Engineer: The target is DNA polymerase III subunit chi: MTEVLFYHLQDTTLEKVLPPLLEKSVERGWRVAVQTGSEERAEALDAHLWTYREDSFLPHGTWRDSDAMNQPIVLTMDDGNPNNANVRFIVDTAGLPKDCATYDRIVFVFNGDDDEALGVARAAWTDGKSRGLDLTYWQTDERGRWQKRA

The starting nanobody is: EVQLLESGGGEVQPGGSLRLSCAASGFGSIFLGMSWYRQAPGKQREWVSTINGGGGTFYAESVKGRFTISRDNAKNTLYLQMSSLRAEDTAVYYCAAYVRDPAAPIISRANIKEYWGQGTLVTVKP

How does it sit?

Analyst: All structures and outcomes here are predictions, with no measurements behind them. Numbering is sequential along each chain, not by antibody convention. The binder's framework residues Y37 and Q44 to W47 meet the target's D67 to P72 stretch. CDR2 hydrogen-bonds to target D55 and S56, while its F58 rests on target V26 and E27. In CDR3, Y98, R109 and I112 gather around target W50.

Engineer: Can I order N52G/R100Y without worrying about losing binding?

Analyst: No, predicted binding drops sharply. Binder N52 hydrogen-bonds to target S56, while R100 has no stable contact. The double mutant has no reliable placement, so neither mutation can be singled out. The starting design stays.

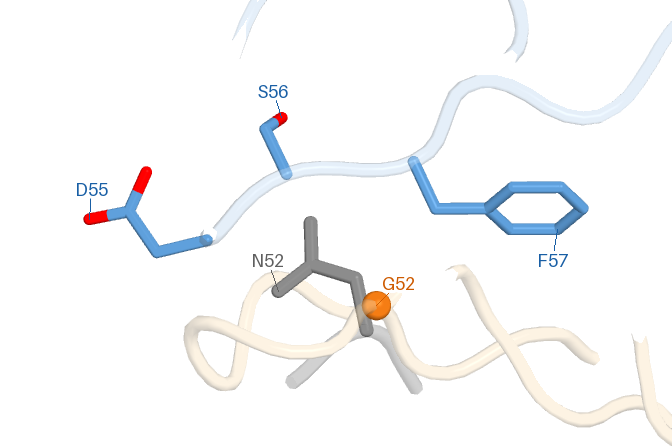
N52G near target D55, S56 and F57, with the old side chain gray, the new orange and the target blue. Here and below, any dashes link polar atoms that lie close in one sampled model; the text follows the consensus of the predictions, so the two can differ.

Engineer: How would binding shift with N52G/F58L?

Analyst: It would probably strengthen, making this the current lead. Binder G52 gives up the hydrogen bond to target S56, and the smaller leucine only grazes the target. The binder shifts, its Q44 gaining hydrogen bonds to the backbones of target M69 and N83 while its Y37 and R45 each lose one. Less bulk may let it settle better, though the credit belongs to the pair.

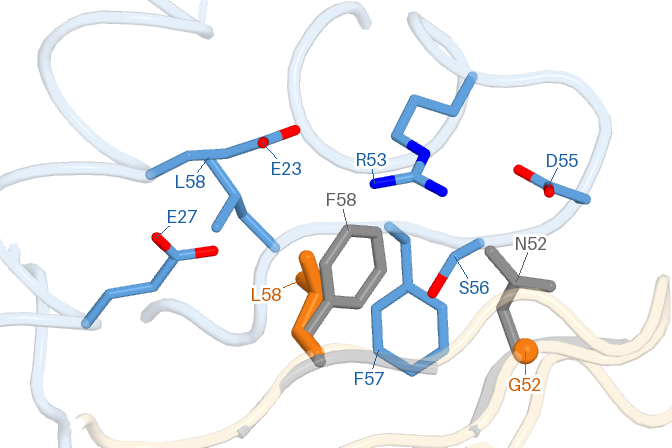
N52G/F58L near target E27, S56 and F57, with the old binder overlaid on the new pose.

Engineer: Is I112M harmful or helpful to the complex?

Analyst: Helpful, by prediction, and it carries forward. Both side chains lie against target W50. Flexible methionine may fit the ring better than branched isoleucine, but the contacts don't show why.

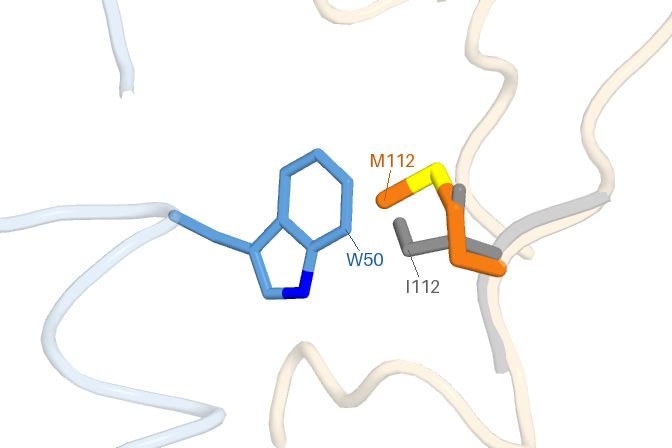
I112M beside target W50.

Engineer: Could G56R give a tighter hold?

Analyst: No, a much looser hold is expected. Binder G56 hydrogen-bonds through its backbone to target D55 and S56. Arginine keeps the first bond and adds a salt bridge to target E23, but loses the second and approaches the target's positive R53. Repulsion and bulk may outweigh the gain.

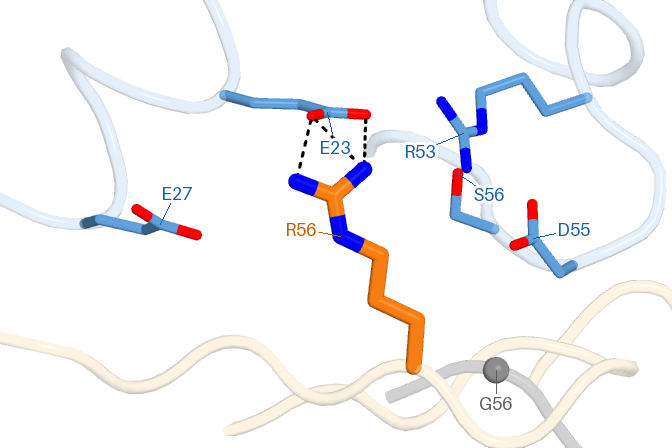
G56R among target E23, R53, D55 and S56.

Engineer: Can I order S108I without losing binding?

Analyst: Yes, predicted binding holds steady. Serine only brushes target D46 and W50, and isoleucine finds no lasting contact. The current lead keeps serine.

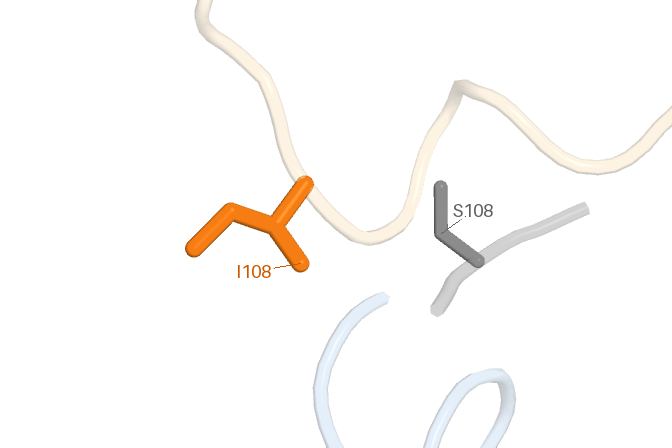
S108I, with the old binder overlaid on the new pose.

Engineer: How would binding shift with G54Y?

Analyst: It is predicted to weaken. Glycine skims target D55, whereas tyrosine rests against it. Added contact doesn't explain a loss, though this glycine-rich turn may need its flexibility.

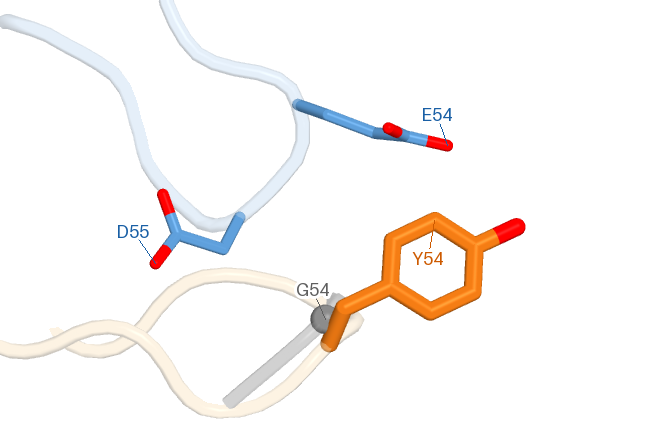
G54Y beside target E54 and D55.

Engineer: Is G56N harmful or helpful?

Analyst: Very harmful, as modelled. No dependable pose remains to preserve glycine's bonds to target D55 and S56. Since neutral asparagine fails as arginine does, I infer that the position needs glycine's small size or backbone freedom.

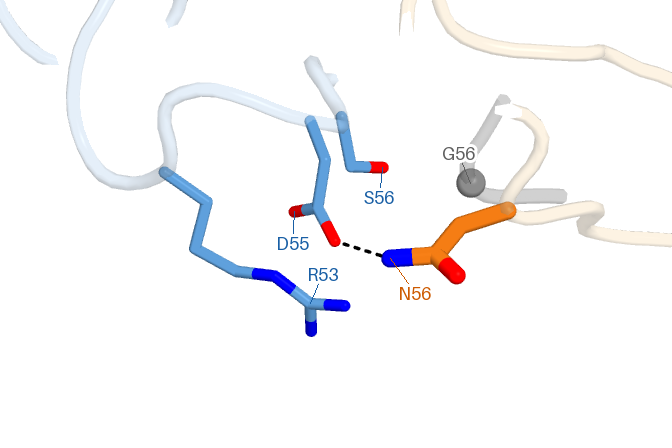
G56N near target R53, D55 and S56.

Engineer: Could S35Y/Y98N tighten the hold?

Analyst: No, the predicted hold is far looser, with no convincing placement. Binder Y98 normally lies against target W50, F57 and P59, and binder S35 just reaches that proline. Removing one ring could cost packing and adding another could crowd the site, but this step can't separate them.

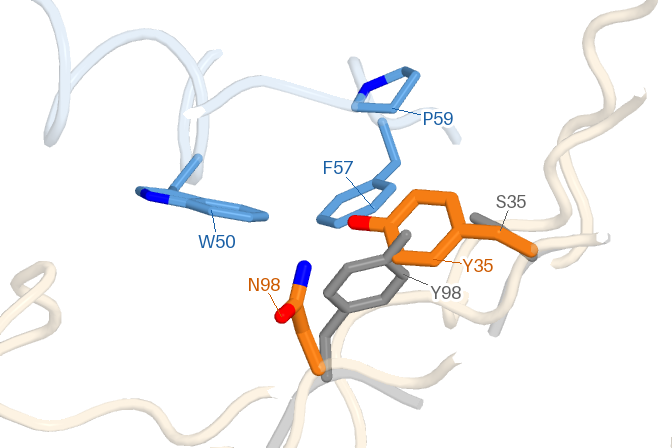
S35Y/Y98N near target W50, F57 and P59.

Engineer: Can I order L58W without risking binding?

Analyst: No, expect a large drop. The binder's leucine sits lightly between target E23, E27 and the loop around S56. Tryptophan yields no trustworthy pose, perhaps because it is too large for that gap.

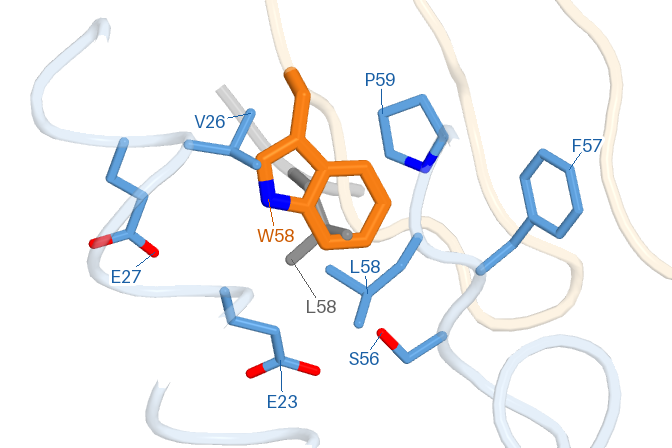
L58W near target E23, E27, S56 and F57.

Engineer: How would binding shift with G33L?

Analyst: It would likely weaken greatly, and the predicted placement becomes uncertain. Binder G33 grazes target F57, possibly leaving no room for leucine.

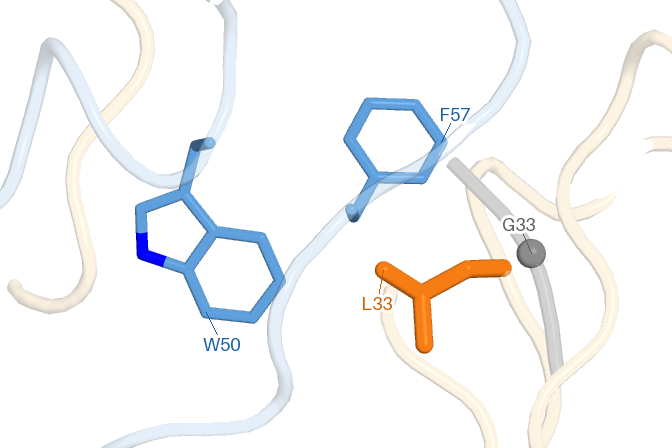
G33L near target W50 and F57.

Engineer: Does Y59R harm or help?

Analyst: Neither; it is predicted to be roughly neutral. Both side chains only skim target E27, and arginine forms no salt bridge with it. Tyrosine stays.

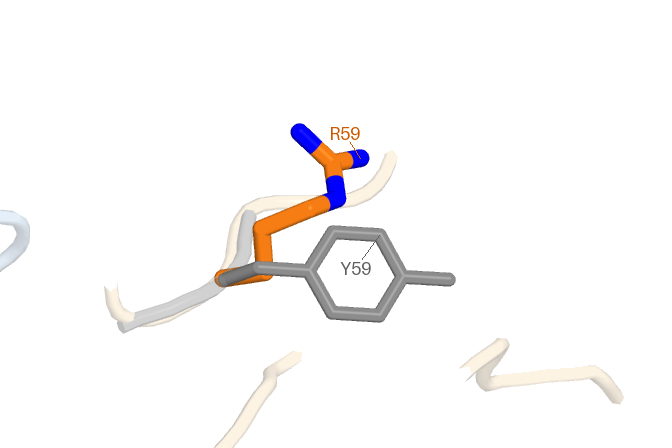
Y59R on the binder.

Engineer: Could R109H give a tighter hold?

Analyst: No, the modelled hold stays similar. In the current lead, R109 forms salt bridges with target D65 and D67. Histidine loses those, but hydrogen-bonds to D65, keeps the bonds to target D46 and H60, and leans on target W50, which may compensate. Arginine stays.

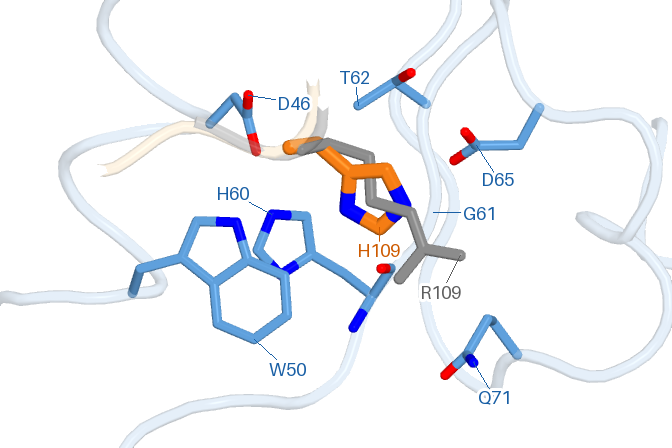
R109H among target D46, W50, H60 and D65.

Engineer: Can I order E114R without losing binding?

Analyst: Yes, binding is expected to improve, and this becomes the current lead. Glutamate hydrogen-bonds to target Q71 but sits near D67, another negative charge. Arginine forms salt bridges with target D65 and D67 and bonds to the backbone of target H60. Binder W116 also gains a hydrogen bond to D67. Relief of repulsion is a plausible cause.

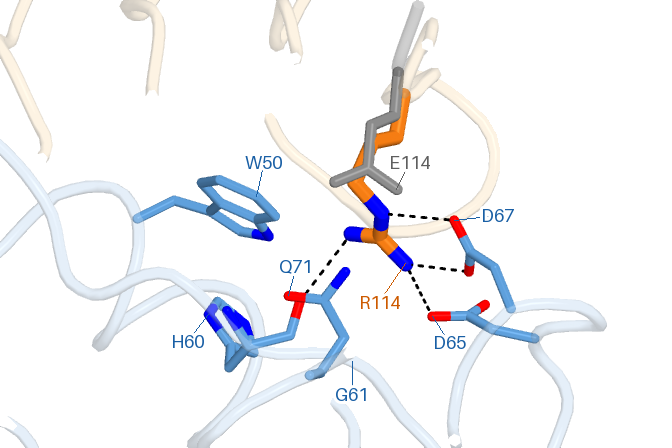
E114R among target H60, D65, D67 and Q71.

Engineer: How would binding shift with G52N/R114E?

Analyst: It is predicted to weaken greatly, leaving no reliable pose. Glutamate restores a negative charge where arginine pairs with target D65 and D67, but the previous lead docks despite it. Only N52 distinguishes this variant from that design, which implicates asparagine. Since the starting design accommodates N52, the shifted pose may leave it less room beside target D55 to F57.

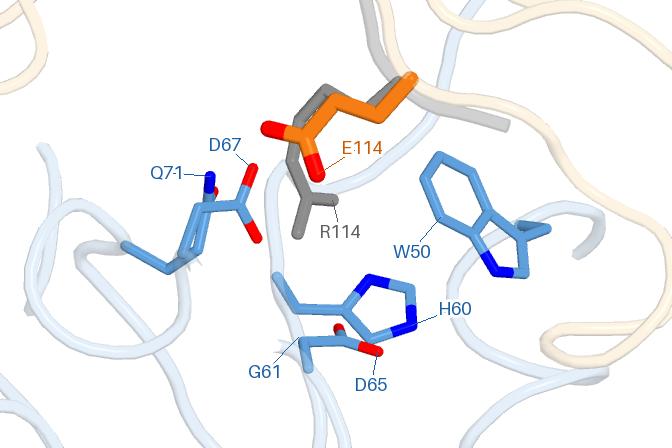
R114E near target D65, D67 and Q71, with the variant overlaid on the earlier pose.

Engineer: Is G52M harmful or helpful?

Analyst: Strongly harmful, by prediction. Glycine's light contact with target D55, S56 and F57 gives way to an uncertain placement, again suggesting little space here.

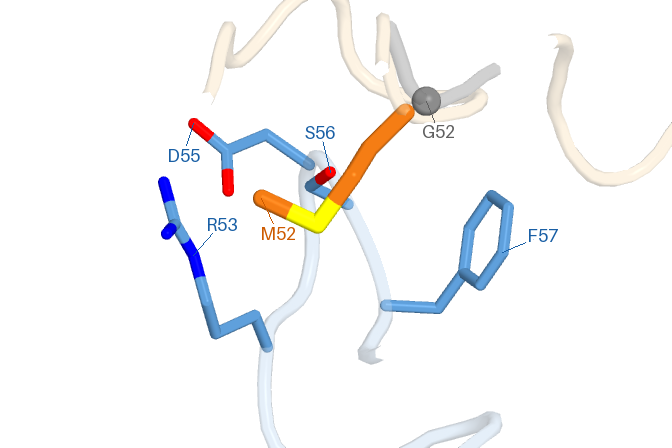
G52M near target D55, S56 and F57, with the variant overlaid on the earlier pose.

Engineer: Could R114N tighten the hold?

Analyst: No, the computed hold stays similar. Asparagine replaces arginine's salt bridges with a hydrogen bond to target D67. That suggests the earlier gain comes mostly from removing glutamate's negative charge.

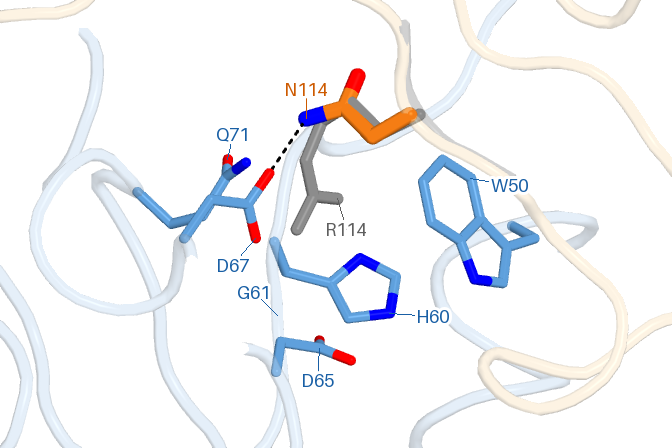
R114N near target D65, D67 and Q71.

Engineer: Can I order R114K without worrying about binding?

Analyst: Yes, binding is expected to hold steady. Lysine, also positive, keeps the salt bridges to target D65 and D67 and the bond to the target's H60 backbone. The current lead retains arginine.

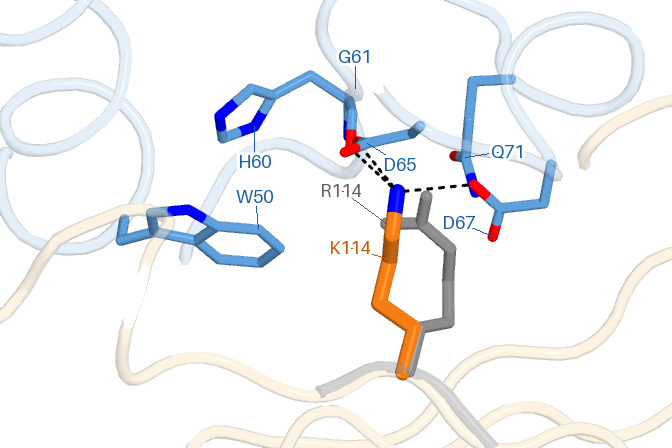
R114K near target H60, D65 and D67.

Engineer: How would binding shift with M112Y?

Analyst: It is predicted to stay about the same. Tyrosine lies against target W50 as methionine does, so either seems able to cover that ring. Methionine stays.

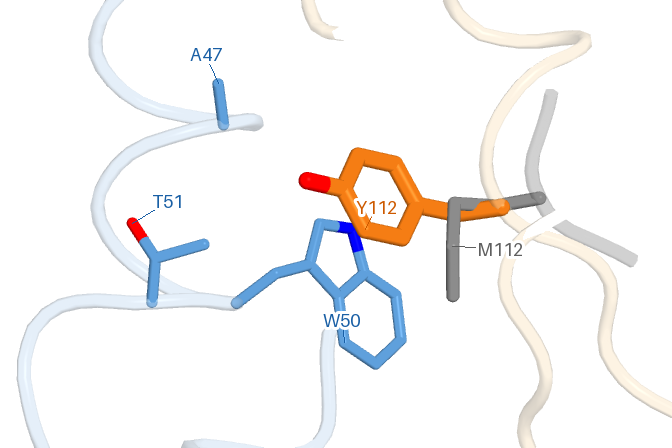
M112Y near target A47, W50 and T51.

Engineer: Which design comes out best?

Analyst: N52G/F58L/I112M/E114R, with a confidently modelled interface and far better predicted binding than the start: EVQLLESGGGEVQPGGSLRLSCAASGFGSIFLGMSWYRQAPGKQREWVSTIGGGGGTLYAESVKGRFTISRDNAKNTLYLQMSSLRAEDTAVYYCAAYVRDPAAPIISRANMKRYWGQGTLVTVKP

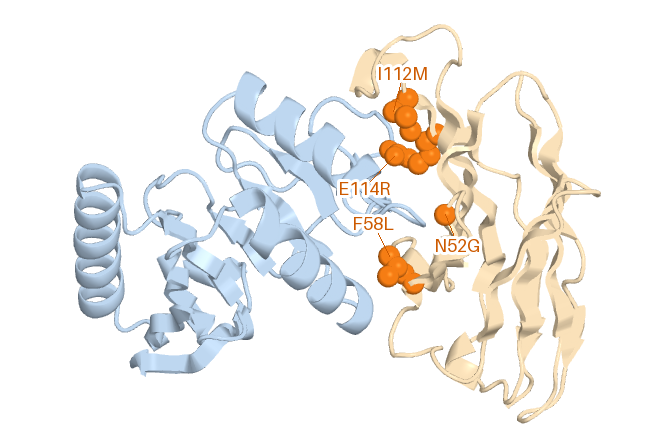
The final complex, with the target pale blue, the binder pale orange and the changed side chains as orange spheres.

Engineer: What does this target want from a binder?

Analyst: The predictions favor a compact CDR2 whose G54 to G56 backbone bonds to target D55, with glycine at binder position 52 and leucine at 58. They favor hydrophobic cover for target W50 and F57, supplied by binder Y98, with methionine or tyrosine at 112 also covering W50. Near the target's acidic D65 and D67, binder position 114 can be arginine, lysine or asparagine, and 109 arginine or histidine. The framework contributes too, though no step varies these contacts: W47 rests on target V26, P59 and P72, while Y37, Q44, R45 and W116 supply hydrogen bonds.

The predictions argue against a negative charge at binder position 114, tryptophan at 58, the S35Y/Y98N pair, and larger residues in place of the glycines at 33, 52, 54 and 56, even when the replacement makes new contacts.